Designing a minibinder against PTS lactose/cellobiose transporter subunit IIA

A methionine sits in the middle of the binding site on this target, subunit IIA of the PTS lactose/cellobiose transporter from Bacilli. Nonpolar side chains flank it along a helix, with charged and polar residues toward either end. All structures and outcomes described here are computed predictions, and none comes from an experiment.

Target sequence: MEEKEIVDRDELAIVSMSTILHAGNARDFIFQAANKAAEGQFDEANQLMKQANDELIEAHHAQTSTIQKEAEGIEIPYSSLFGHAQDHVMTVKTEYNLVKEIIKLYKRLEEK

Starting binder sequence: SSSSEAEKILRYFREKIQALKDSGDLDSEVIESLQRQLQDIVSFLEASADEFSDEMQDFLDELKDLLEQLEELAKKAEEEEEKEHQ

The two are predicted to dock like this:
Amino acid sequence: MEEKEIVDRDELAIVSMSTILHAGNARDFIFQAANKAAEGQFDEANQLMKQANDELIEAHHAQTSTIQKEAEGIEIPYSSLFGHAQDHVMTVKTEYNLVKEIIKLYKRLEEK
Amino acid sequence: SSSSEAEKILRYFREKIQALKDSGDLDSEVIESLQRQLQDIVSFLEASADEFSDEMQDFLDELKDLLEQLEELAKKAEEEEEKEHQ
């Protein structure tokens, strides 16, 4: 009998929770950055966007490490929490990109 | 180890909750954000509880306790808001 190597469910849950935390932190920084830009505080907004990107990098790293195991032939068991965590990362990445454009718009409004 | 990463998650929520308790300003948006994160995690873990080790189930119990603490802070924040409108 051949047994397929499979990712431990406890580990998958922990990776998923870490991803959700980092994505949530990134989202908080992104919306703070938008608020600072609306108030004309662009240096602070840019610093907050940098912090958001650092959190997104951590969220991506956790998921990429797990996906690499699948590419190596290790099965990832069904996990709705892992899927939910992936949705968080993609949604927040989109918000990050959109708020970067909103900050540019606020800068143009402050300039003639 | 996975046990070390589980402790980091618990410390994250504990520190956030303690900061709210130490602050004189119970920010309802911060409380609600933490509640959503923690409720999401607890709901998904409870749905799969049969598949987890005893250690992960103990971890889930600790998360549930933290969620209860957040609910109490949310009640306090609501009460402070009501006093301001009276």

The binder has 86 residues and three helices. Initially its Ile9, Ile41, Leu45 and Phe59 surround target Met17, while the loop between its second and third helices meets target Arg9, Asp10 and Ala13. All edits are to the binder. Each variant is made from, and compared with, the parent sequence, meaning the best design so far.

What happens when Ser33 to Ala, Gln37 to Asn and Phe44 to Ala are combined in the second helix? Predicted binding is about the same, so the edits are not kept. Ala33 rests against target Asp28, and Asn37 hydrogen-bonds to target Asn25 and the Leu21 backbone. Ala44, however, gives up most of the ring's packing against target Ser80, Leu81 and His84. These gains and losses may cancel.

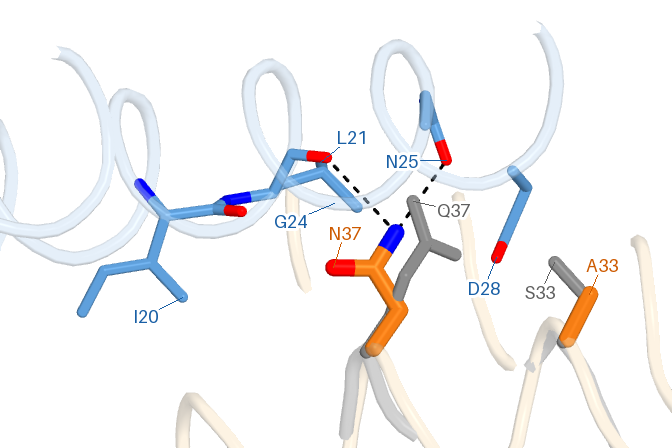
Gln37 to Asn and Ser33 to Ala near target Leu21, Asn25 and Asp28, with old side chains in gray overlaid on the new pose, new ones in orange and target residues in blue. These views use one predicted model apiece and draw its polar contacts as dashes; the discussion ignores those that don't recur across predictions.

Does Ser23 to Glu, in the first helix, make a difference? Expected affinity hardly moves. Neither side chain holds a lasting contact with the target, which probably explains why the added charge matters little.

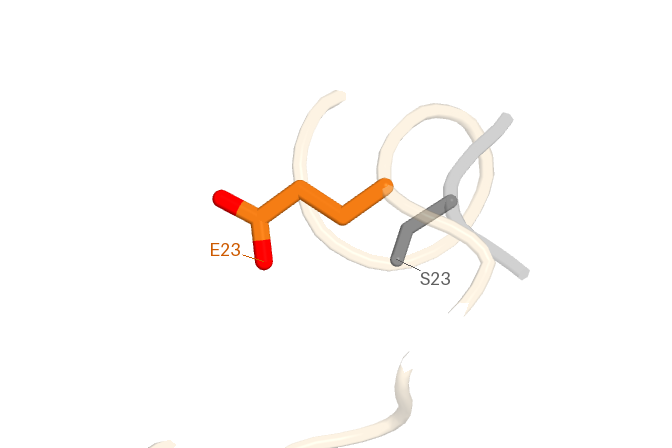
Ser23 to Glu, with no target residue near enough to draw.

What about Gln69 to Glu, in the third helix? The predicted effect is neutral. The amide becomes an acid of similar size, but neither engages the target, and the parent sequence stays as it is.

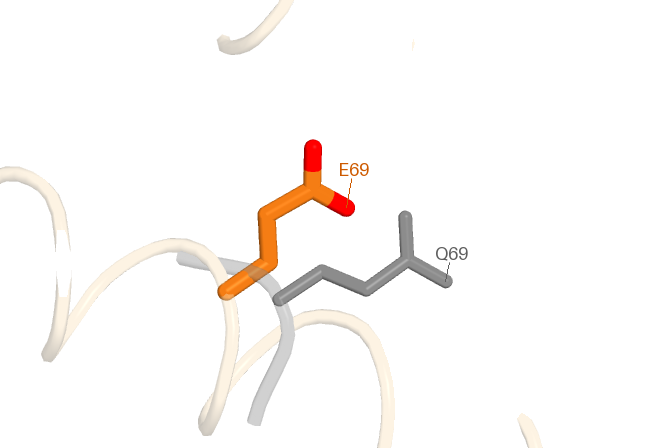
Gln69 to Glu, with no target residue within drawing range.

How does Tyr12 to Phe fare in the first helix? Predicted binding is essentially unchanged. Both rings lie against target Leu21 and Asn25, but phenylalanine lacks the hydroxyl that hydrogen-bonds to Asn25. That bond appears dispensable in this setting, where the ring keeps its packing.

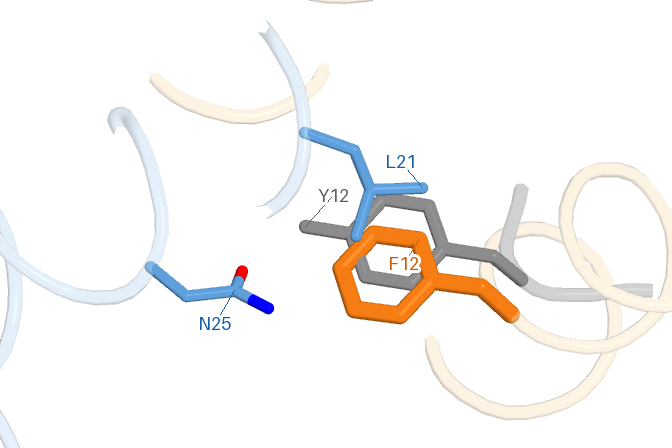
Tyr12 to Phe beside target Leu21 and Asn25.

What follows from Glu5 to Ile in the first helix, together with Ser33 to Arg and Asp40 to Glu in the second? The combination is predicted to weaken binding and is dropped. In the parent sequence, Glu5 leans on target Ile14, Ser33 grazes target Asp28, and Asp40 hydrogen-bonds to target His84. The variant cannot be placed reliably on the target, so its contacts are unknown and no single edit can be blamed.

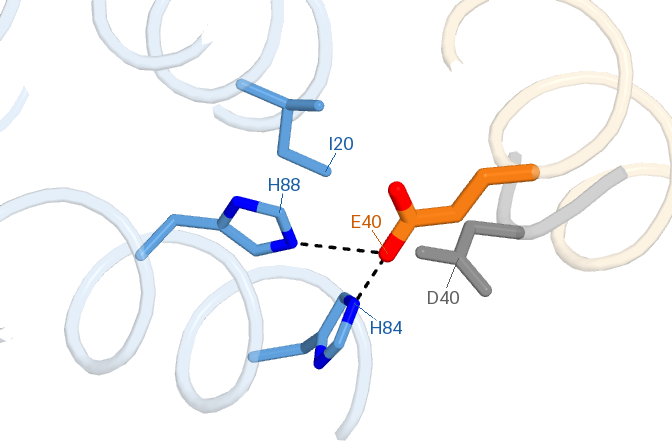
Asp40 to Glu near target Ile20, His84 and His88.

How does the second helix respond to Gln37 to Arg, Ile41 to Arg and Phe44 to His? Predicted binding is far weaker, and the parent sequence stands. Gln37 originally only brushes the target, but Ile41 packs against target Met17 and Ile20, and Phe44 against target Leu81 and its neighbors. No dependable pose emerges for the variant. Pushing a charged arginine into the nonpolar center is a plausible cause, although the other edits may contribute.

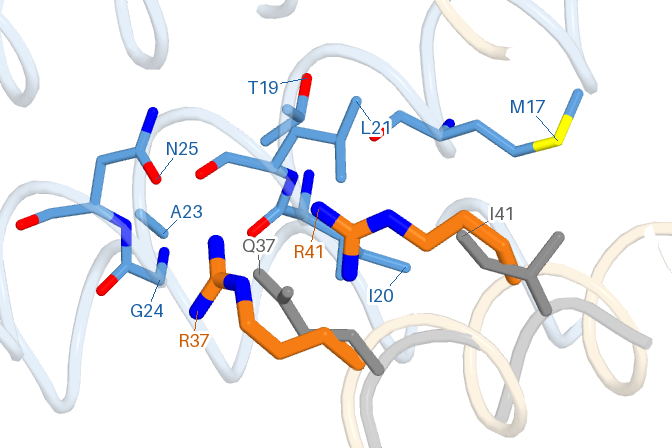
Ile41 to Arg and Gln37 to Arg, overlaid on the earlier pose near target Met17, Ile20, Leu21 and Asn25.

What does Ile9 to His do in the first helix? It leaves expected affinity about level and is not adopted. Histidine keeps the isoleucine's contacts with target Met17 and Leu21 and also reaches Ser18. A somewhat polar ring seems acceptable where nonpolar surface borders a serine.

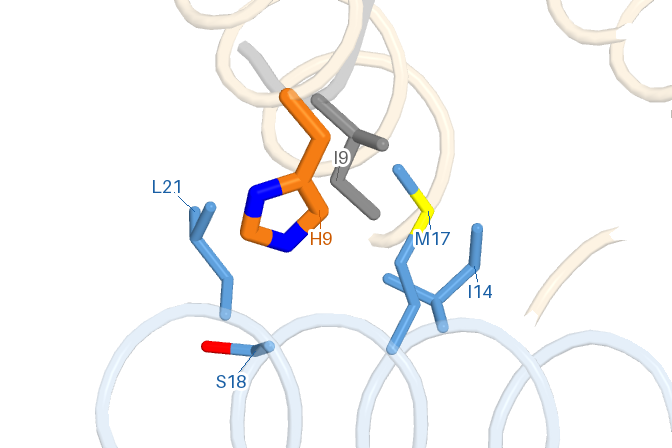
Ile9 to His with target Ile14, Met17, Ser18 and Leu21.

What is the effect of Phe52 to Asn in the loop? This edit is expected to reduce affinity, so phenylalanine stays. Its ring lies against target Arg9 and Ala13, whereas the variant has no trustworthy bound arrangement. A small polar amide probably cannot replace the broad surface that the ring offers to a methyl group and a long arginine side chain.

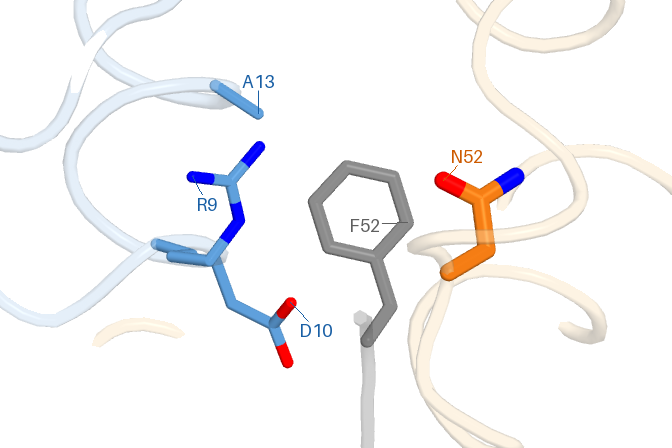
Phe52 to Asn near target Arg9, Asp10 and Ala13.

What happens with Asp40 to Arg and Ile41 to Met in the second helix, plus Met56 to Ile in the third? Together they are predicted to strengthen binding, and this variant becomes the parent sequence. Arg40 trades the aspartate's hydrogen bond to target His84 for packing against Ile20 and His88, though it approaches the like-charged target Arg27. Met41 keeps contact with target Met17 but not Ile20. Ile56 adds target Ala13 to the existing contacts with Asp10 and Ile14.

Elsewhere, binder Ser2 and Ala6 settle against target Ile14, while binder Glu51 loses its salt bridge to target Arg9. A closer fit around Ala13 and Ile14 may outweigh the losses, but the credit belongs to the edits as a group.

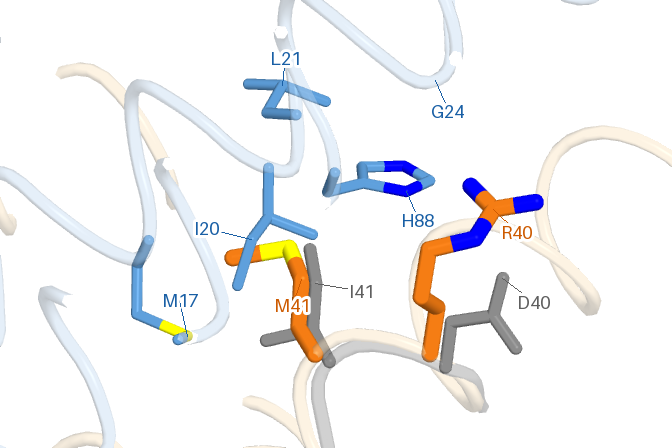
Asp40 to Arg and Ile41 to Met near target Met17, Ile20 and His88, with the old binder overlaid on the new pose.

How does Phe44 to Ala fare on its own? The predicted effect is positive, and the edit is carried forward. The ring packs against target Ile20, Leu81 and His84, which alanine only skims. Meanwhile binder Gln37 gains contact with target Leu21, and binder Arg40 leaves target Ile20 and forms a salt bridge with Asp28. Removing bulk may let the second helix seat differently. Any such benefit seems to depend on context, since the earlier combination containing Ala44 is neutral.

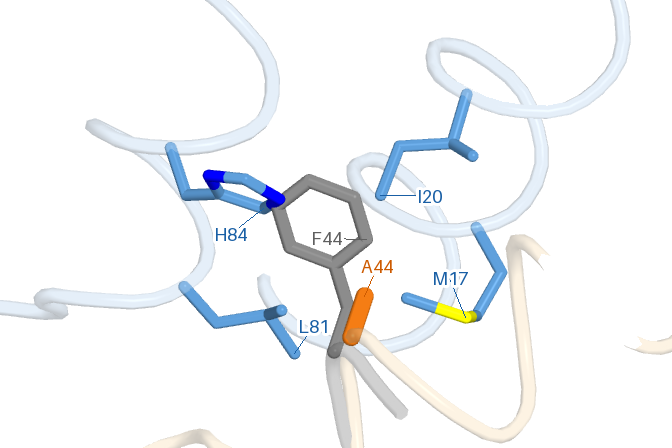
Phe44 to Ala with target Met17, Ile20, Leu81 and His84.

Does Glu55 to Lys, a charge reversal in the third helix, matter? Predicted binding stays much the same, and glutamate is retained. The edit removes a negative charge close to target Asp10, which looks helpful in principle. Lysine scarcely reaches that residue, however, and water may already screen the original repulsion.

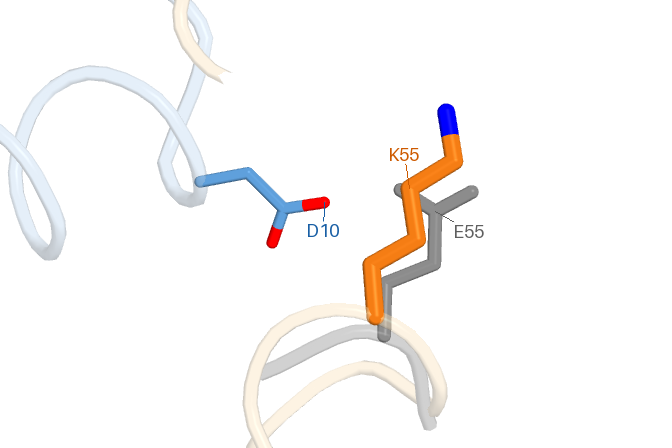
Glu55 to Lys beside target Asp10.

What does Ser33 to Ala do by itself? No real change in affinity is expected. Both small side chains make only glancing contact with target Asp28, so the serine hydroxyl appears to contribute little here. Serine remains in the parent sequence.

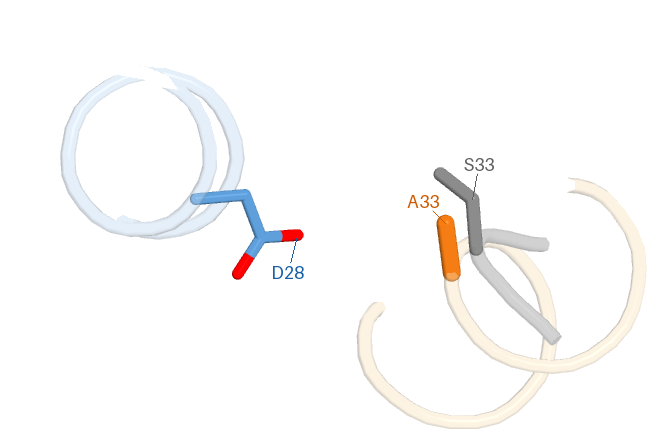
Ser33 to Ala beside target Asp28.

What about Ile56 to Ala in the third helix? It is predicted to impair binding and is set aside. Isoleucine spans target Asp10, Ala13 and Ile14, while alanine reaches only Asp10. Binder Asp50 also loses hydrogen bonds to target Ser79 and Ser80. New contacts from binder Glu5 to target Ile14 and Ser18 apparently do not compensate, suggesting that position 56 needs nonpolar bulk.

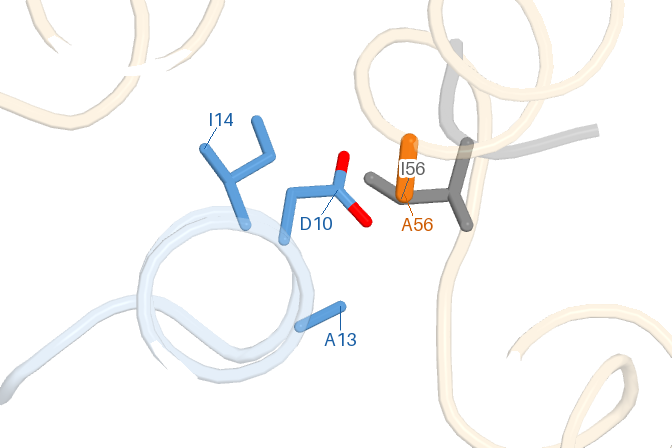
Ile56 to Ala with target Asp10, Ala13 and Ile14.

What happens when Arg40 to Asp restores the starting residue? The predicted effect is negligible, and arginine stays. Its salt bridge to target Asp28 and contact with Gly24 give way to aspartate packing against target His88, while binder Tyr12 and Gln37 gain hydrogen bonds to the target. Since opposite charges fare alike, the salt bridge seems optional.

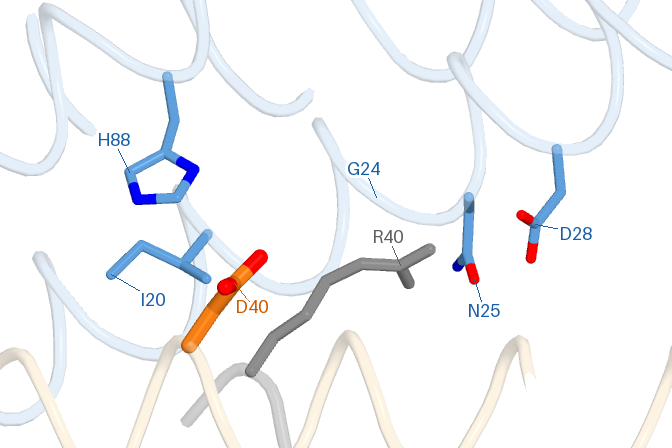
Arg40 to Asp near target Gly24, Asp28 and His88.

How does Gln37 to Asn fare as a lone edit? It is expected to enhance affinity and joins the parent sequence. Both amides touch target Leu21 and hydrogen-bond to Asn25, so their own contacts do not explain the gain. Binder Tyr12 recovers its hydrogen bond to target Asn25, while binder Asp50 loses bonds to target Ser80 and Leu81. The shorter amide may suit this particular arrangement, as the earlier combination containing it shows no net benefit.

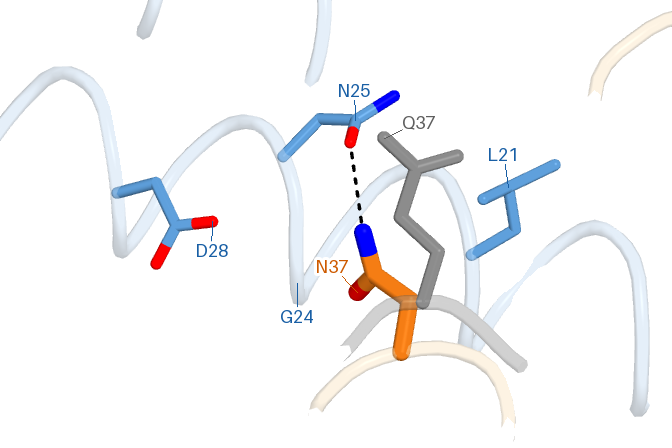
Gln37 to Asn with target Leu21, Gly24, Asn25 and Asp28.

Does Ser48 to Val, in the loop, make a difference? Predicted binding holds about steady, so the edit is not kept. Serine brushes target Ser80 and Leu81, whereas valine packs against Leu81, and binder Glu51 and Phe52 regain contact with target Arg9. The contacts alone do not explain why these additions bring no advantage.

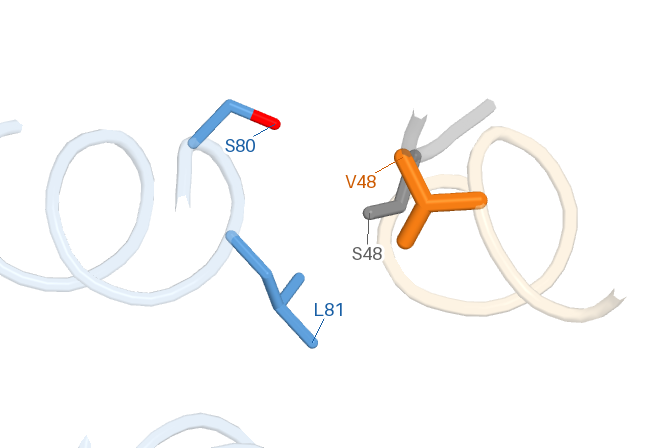
Ser48 to Val beside target Ser80 and Leu81.

What follows from Tyr12 to Phe, Met41 to Val and Glu82 to Asp, one in each helix? The predicted effect is strongly negative, and the variant is discarded. Phe12 loses the tyrosine's hold on target Leu21 and Asn25. Val41 still meets target Met17 but exchanges Ile20 for Leu21, and position 82 has no lasting target contact either way. Since Phe12 alone is neutral in the starting design, the short, branched valine is a reasonable suspect, although Tyr12 may matter more in this background.

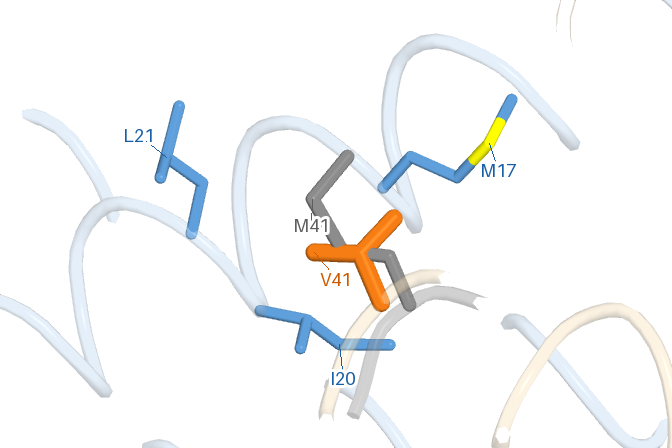
Met41 to Val with target Met17, Ile20 and Leu21.

What if Tyr12 to Phe and Met41 to Val come with Ile56 to Leu? This set is predicted to weaken binding greatly and is not carried forward. It alters the residues that cover target Leu21, Met17 and Ile14, and the resulting pose is too uncertain to read. The edits shared with the previous variant may be responsible, leaving the effect of leucine unresolved.

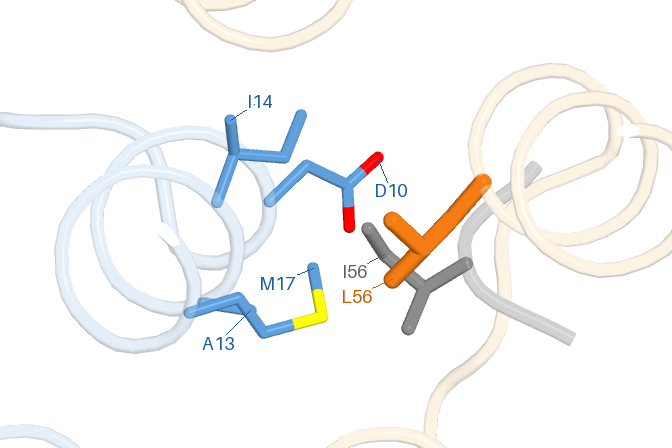
Ile56 to Leu near target Asp10, Ala13, Ile14 and Met17.

What does Ser53 to Val do in the loop? Predicted binding is much weaker, so serine stays. Serine hydrogen-bonds to target Asp10, and the variant has no reliable placement on the target. Valine offers methyl groups where the carboxylate had a hydroxyl partner, so it probably removes a polar anchor and may also crowd the loop.

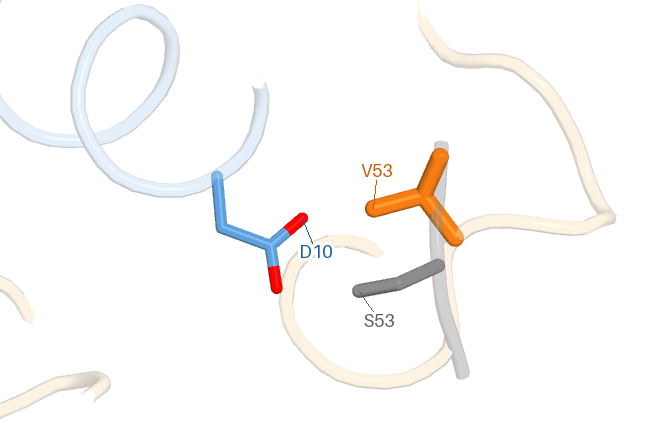
Ser53 to Val, overlaid on the earlier pose beside target Asp10.

The best design overall carries Gln37 to Asn, Asp40 to Arg, Ile41 to Met, Phe44 to Ala and Met56 to Ile. Its predicted binding is far stronger than that of the starting design, and its interface is modelled with confidence.

Final binder sequence: SSSSEAEKILRYFREKIQALKDSGDLDSEVIESLQRNLQRMVSALEASADEFSDEIQDFLDELKDLLEQLEELAKKAEEEEEKEHQ

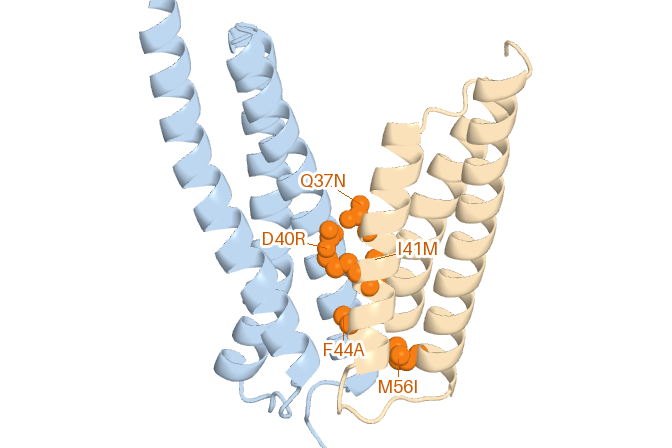
The whole final complex, with the target in pale blue, the binder in pale orange and side chains that differ from the start as orange spheres.

What, then, does this target want from a binder? The predictions favor nonpolar cover for target Ile14, Met17, Ile20 and Leu21, supplied by binder Ala6, Ile9, Tyr12, Phe13, Met41, Leu45, Ile56 and Phe59. Isoleucine suits position 56 and methionine suits 41, while position 9 also accepts histidine. They favor polar partners at either end of this patch, with the hydroxyl of binder Ser53 facing target Asp10, and the short amide of binder Asn37 joining Tyr12 at target Asn25. A small side chain is preferred at binder position 44 once Arg40, Met41 and Ile56 are present. Charge appears to matter little at binder positions 23, 40, 55 and 69.

The predictions argue against valine at binder position 53, alanine at 56 and asparagine in place of the ring at 52. Arginine or valine at 41 also calls for caution, though that evidence comes only from variants with several edits.